Interviewer: The target is a DNA-binding MarR family transcriptional regulator: MMLEAGVEFFDLLVGVETALWNRVEGELLAADQVGLGTWMALRVLHRHGGGRRVRDLRAGLSITVGAASKLVDRLERDGLAVRRPHPDDRRSSLIVLTDAGERARTEGERLARRTLTAVLGDTTDVAAVTAALVRLQARLVSADEGALV

The starting minibinder is: MKINEKKVYKVLSNYGQKEQFLNNFEDKKKGLSEEEKEAVDKQKEKALEELQEILEDFEEPGIKPGAQDMKFLVREVSSKYLKKFKKEIRELRS

Co-folded model of the target and the binder:
Amino acid sequence: MMLEAGVEFFDLLVGVETALWNRVEGELLAADQVGLGTWMALRVLHRHGGGRRVRDLRAGLSITVGAASKLVDRLERDGLAVRRPHPDDRRSSLIVLTDAGERARTEGERLARRTLTAVLGDTTDVAAVTAALVRLQARLVSADEGALV
Amino acid sequence: MKINEKKVYKVLSNYGQKEQFLNNFEDKKKGLSEEEKEAVDKQKEKALEELQEILEDFEEPGIKPGAQDMKFLVREVSSKYLKKFKKEIRELRS
């Protein structure tokens, strides 16, 4: 039945996400690295040199600008990132990883990739689920935009 | 500075994050001595202090965190103090 299949899917998605999060988190902490949430933020900020804006964290982590700004404050406090003036727009800031931030990002990526490869195994299943999730994500974005109209 | 644990837990509960937060720290207690379990609880208290500080920063501008914001922040803050707990346990055992 469609209604029960949707609830079952949601329960499994939550359970699988939580188990994967906890497994990767555990490996990062065991190796004395930054936690998964911090690593994900560093990963988003790393893309394409020249720094990123707070709103890129919003998109990359699916959080609000306010929460992303608080996260940047914490990254600065921990010495992992700094805010710099945007060269072309003085009203905005770029978030740039420090050397420590880039080292933490690189090591976190190595451990996260190794852990996920070990846990997920069969790449055929992962590809199929990924493709389905991409379609679901697009559908959810379209539904939100339609509701705002 | 005193933690208002009841207030912080009420906010976490409203966002559906209280159980996950508590389990993050309780799961680390397996196989630990009573002294080491106290070290876990000490780090949990520090995590609550940081969550309270973050929540107060939202209240000042009148901005409320969304559900994903809270989920992410709880996970990120918990991770920070679970890492510090690991260091403290190493010292207790040496």

Designer: Every structure and outcome here is computed, with nothing measured in a lab.

Interviewer: Does the binder mutation D69Y improve predicted binding?

Designer: No, it makes it far worse. Asp69, on binder helix 4, hydrogen-bonds to the side chain and backbone of target Thr64. Tyrosine probably cannot fit the same way, though this candidate has no reliable pose to inspect.

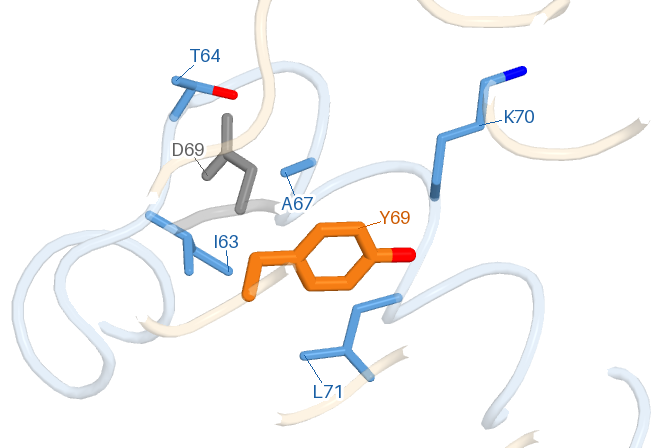
D69Y near target Thr64 and Ala67, with the old side chain gray, the new one orange and target residues blue. Only one of the repeated predictions is pictured each time, with dashes for its possible hydrogen bonds; the text follows the consensus of the predictions, so the two can differ.

Interviewer: Would D69F help or hurt?

Designer: It is predicted to hurt badly. The placement is again uncertain, but a phenylalanine side chain cannot supply aspartate's hydrogen bonds.

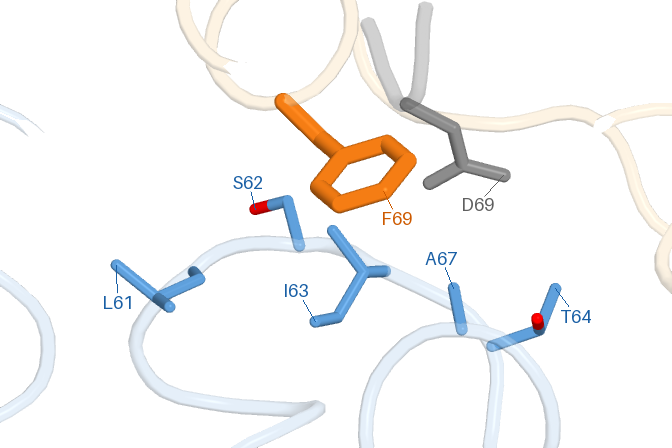
D69F near target Ile63, Thr64 and Ala67.

Interviewer: Would K83N make the binder better or worse?

Designer: Worse, as modelled. Lys83, on binder helix 4, lies against target Leu29 and hydrogen-bonds to the backbone of Asp32 and Gln33. Asparagine may be too short, though no dependable pose confirms that.

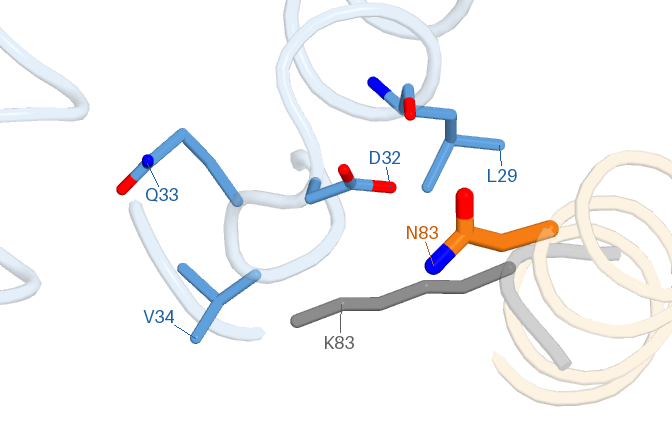
K83N near target Leu29, Asp32 and Gln33.

Interviewer: Does K71H gain or lose affinity?

Designer: It loses a lot of predicted affinity. Lys71, on binder helix 4, forms a salt bridge with target Glu17. The new pose is uncertain, but a shorter, mostly neutral histidine probably gives up that pairing.

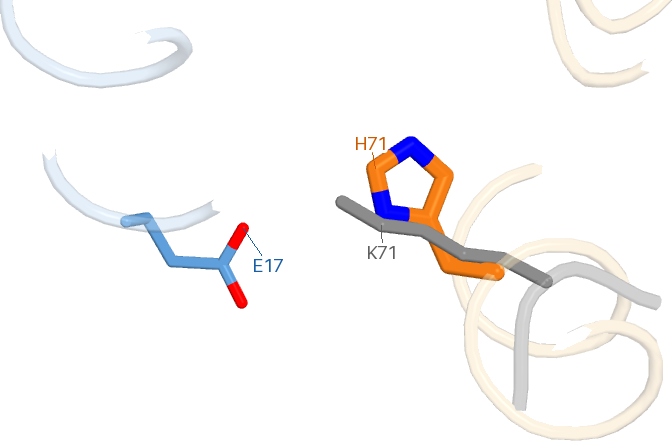
K71H near target Glu17.

Interviewer: Does S79H improve binding?

Designer: Yes, in the prediction, and it becomes the working design. On binder helix 4, Ser79 only hydrogen-bonds to target Glu25. Histidine nestles against target Glu25, Leu28, Leu29, Val34 and Gly35 and bonds to the backbone of Gln33 and Gly35. Its polar ring seems to suit this partly greasy patch, outweighing a lost salt bridge between binder Glu50 and target Arg74.

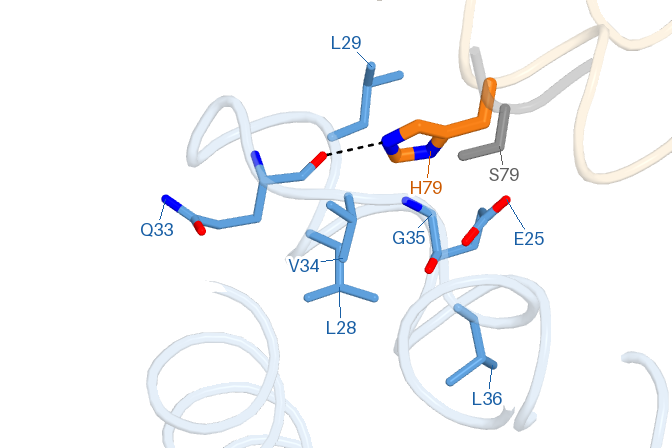
S79H near target Glu25, Leu29, Gln33 and Gly35.

Interviewer: On that design, would D69T help or hurt?

Designer: Hurt, by the prediction. Threonine keeps the hydrogen bond to target Thr64's backbone but loses the one to its side chain, along with packing against target Ile63 and Ala67.

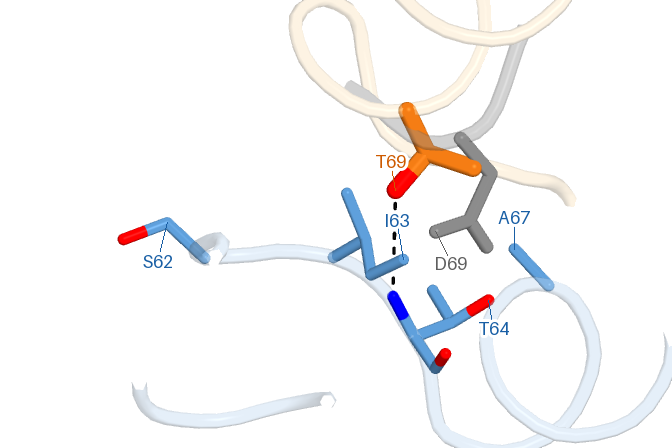
D69T near target Ile63, Thr64 and Ala67.

Interviewer: Would D69G be better or worse?

Designer: Predicted binding is worse. Glycine merely grazes target Ile63 and Ala67, and the bonds to Thr64 vanish. Since small and large replacements both suffer, aspartate's hydrogen bonding probably matters beyond its size.

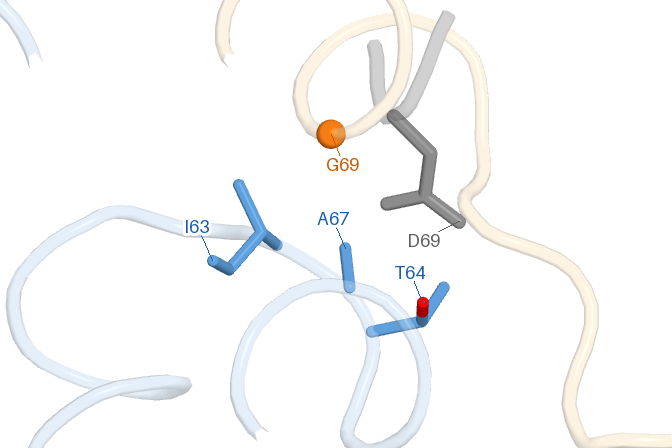
D69G near target Ile63, Thr64 and Ala67.

Interviewer: Does R90K gain or lose affinity?

Designer: Neither, as computed, so Arg90 stays on binder helix 4. It forms a salt bridge with target Asp32, while lysine makes no lasting contact, suggesting that this bridge is dispensable.

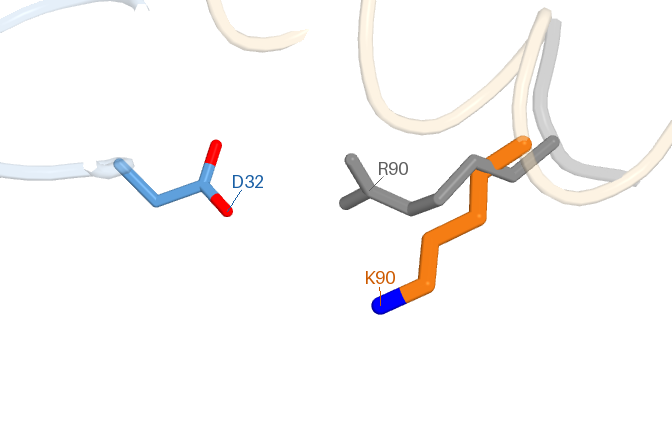
R90K near target Asp32.

Interviewer: Does R75Y improve binding?

Designer: Yes, it is predicted to, and it joins the working design. Arg75, on binder helix 4, pairs with target Glu17 and rests on Trp21. Tyrosine gives up the salt bridge but packs against target Trp21, Asn22 and Glu25 and hydrogen-bonds to Asn22. A ring with a polar tip plausibly covers this helix face better. Binder Gln20 also gains a bond to target Asn22.

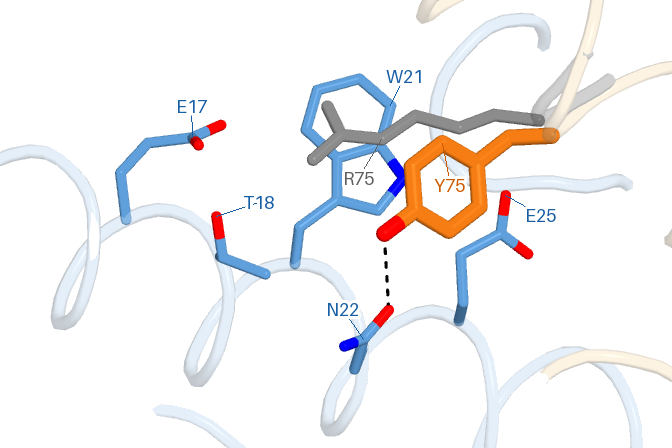
R75Y near target Glu17, Trp21, Asn22 and Glu25.

Interviewer: Would E34K help or hurt?

Designer: It hurts the modelled interaction greatly. Neither residue at this spot on binder helix 3 steadily touches the target. Binder Gln68 loses its packing against target Ser62, but the contacts don't explain so large a drop.

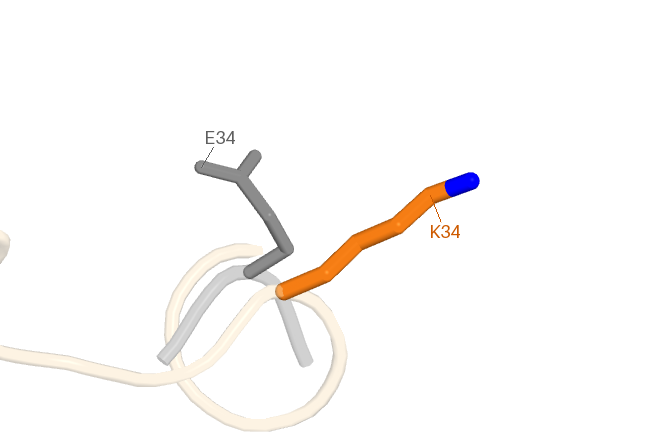
E34K, with no target residue close enough to be drawn.

Interviewer: Would N24I make the binder better or worse?

Designer: Neither, in the prediction, so Asn24 stays. At this position on binder helix 2, asparagine and isoleucine both lack a persistent target contact.

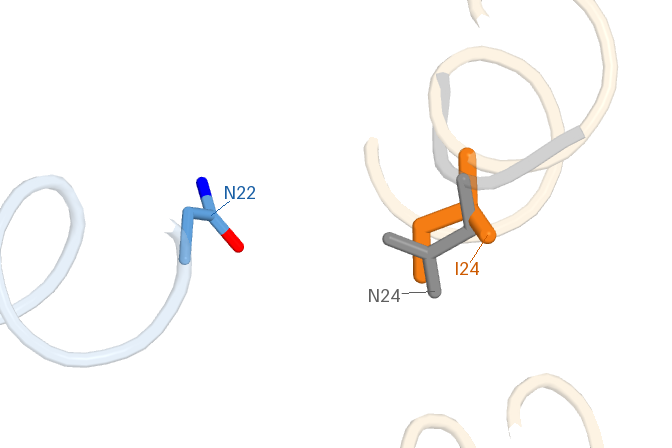
N24I with target Asn22.

Interviewer: Does G66N gain or lose affinity?

Designer: It gains predicted affinity and is carried forward. Gly66, in a binder loop, only brushes target Thr64. Asparagine packs against that residue and hydrogen-bonds to the backbone of target Ser62, probably helping fasten loop to loop.

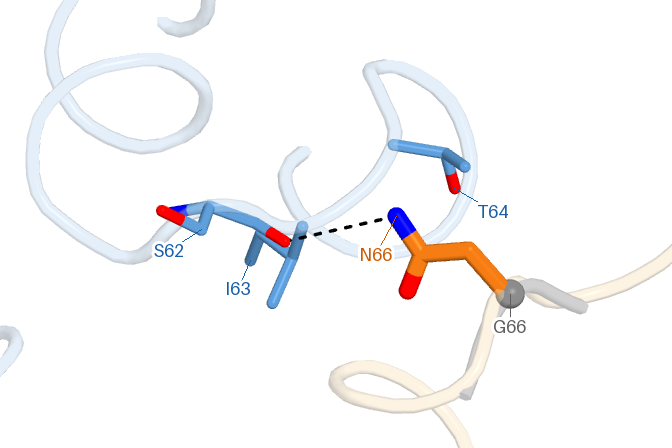
G66N near target Ser62, Ile63 and Thr64.

Interviewer: Does H79N improve binding?

Designer: No, predicted binding is far worse. Asparagine retains the hydrogen bond that histidine now makes to target Glu25, but loses the backbone bonds to Gln33 and Gly35 and the packing around Leu28, Leu29 and Val34. Reaching Glu25 alone appears insufficient.

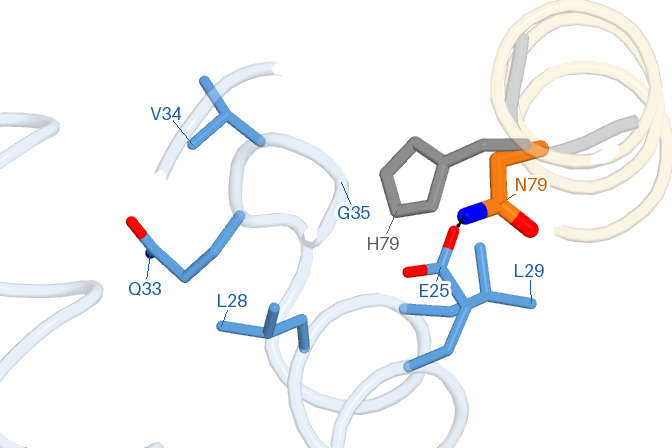
H79N near target Glu25, Leu28, Leu29 and Val34.

Interviewer: Would P61E help or hurt?

Designer: It is expected to help, and it enters the working design. Pro61, on binder helix 3, has no stable target contact, whereas glutamate forms a salt bridge with target Lys70. Binder Ile63 also settles against target Gly66 and Lys70, although binder Glu76 loses its bonds to the backbone of target Gly37 and Thr38. Both the added charge and the removal of proline's constraint may contribute.

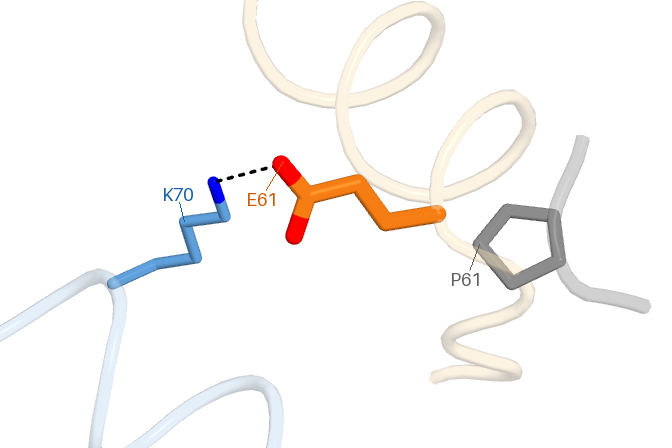
P61E near target Lys70.

Interviewer: Would going back with H79S be better or worse?

Designer: Worse, as modelled. Serine only skims target Glu25, Leu29 and Gly35, without histidine's packing or hydrogen bonds. The ring seems to matter even with the other mutations in place.

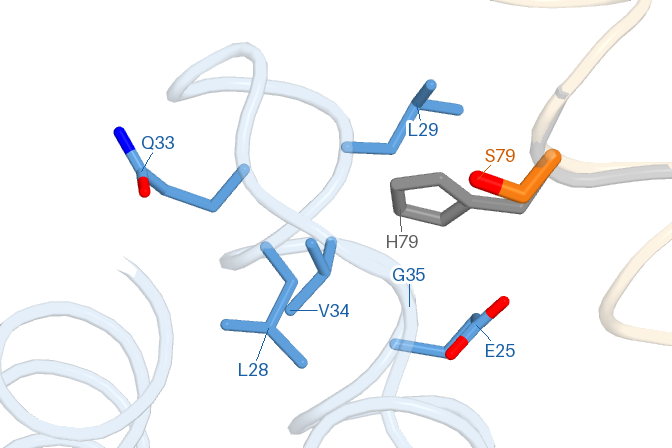
H79S near target Glu25, Leu29 and Gly35.

Interviewer: Does K83Y gain or lose affinity?

Designer: It loses predicted affinity. Tyrosine still touches target Asp32, but lysine's bond to that residue's backbone and its packing against target Leu29 are gone. Together with K83N, this suggests a preference for a long, flexible hydrogen-bond donor.

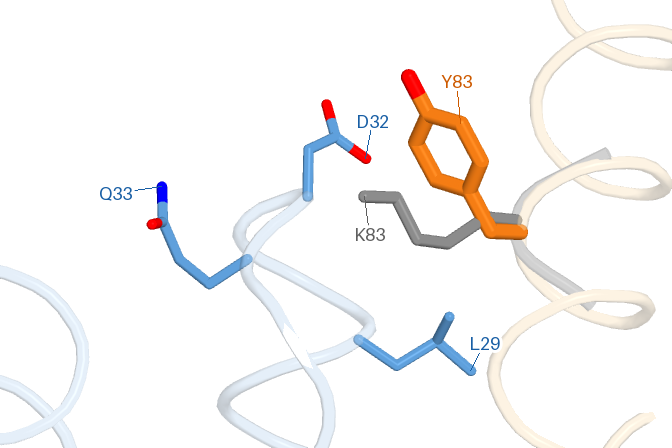
K83Y near target Leu29, Asp32 and Gln33.

Interviewer: Does H79D improve binding?

Designer: No, this candidate is predicted to be far worse. Aspartate loses histidine's hydrogen bonds and most of its packing, and puts a negative charge beside target Glu25, which probably repels it. Binder Lys83 also lets go of target Asp32.

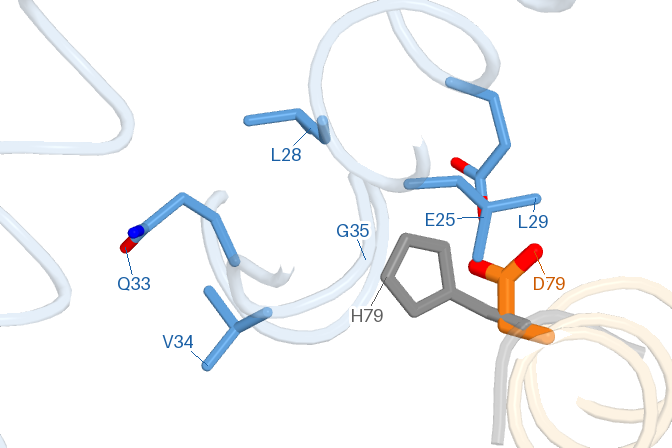
H79D near target Glu25, Leu29 and Gly35.

Interviewer: Which design is best overall?

Designer: The one carrying P61E+G66N+R75Y+H79 at position 79, that is, P61E+G66N+R75Y+S79H, predicted to bind far better than the start: MKINEKKVYKVLSNYGQKEQFLNNFEDKKKGLSEEEKEAVDKQKEKALEELQEILEDFEEEGIKPNAQDMKFLVYEVSHKYLKKFKKEIRELRS

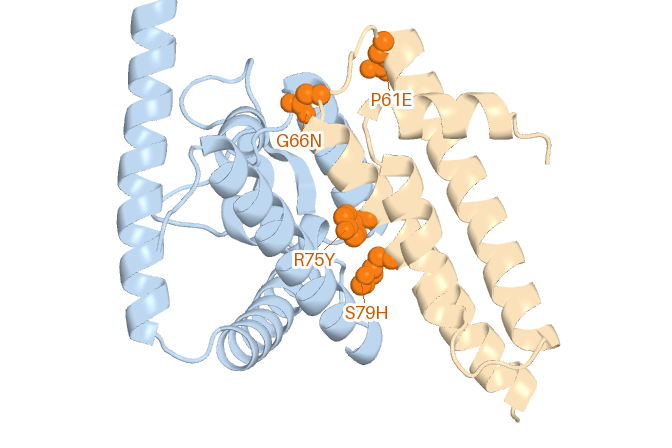
The final complex, with the target pale blue, the binder pale orange and side chains that differ from the start as orange spheres.

Interviewer: What does this target want from a binder?

Designer: The predictions favor an interface carried by binder helix 4. They prefer aspartate at 69 to hydrogen-bond with target Thr64, lysine at 71 to pair with target Glu17, and lysine at 83 to reach the backbone of target Asp32. Rings that both pack and hydrogen-bond suit two sites: tyrosine at 75 against target Trp21 and Asn22, and histidine at 79 between target Leu28, Leu29 and the following loop. Binder Phe72 adds hydrophobic packing against target Trp21, Met40, Leu61 and Ile63, though no candidate tests it.

Outside that helix, the predictions favor asparagine at binder position 66 for the backbone of target Ser62, and glutamate at 61 for target Lys70. They argue against bulky aromatics or lost hydrogen bonds at binder position 69, smaller or acidic side chains at 79, trading away the lysines at 71 and 83, and, for reasons the contacts leave unclear, lysine at 34.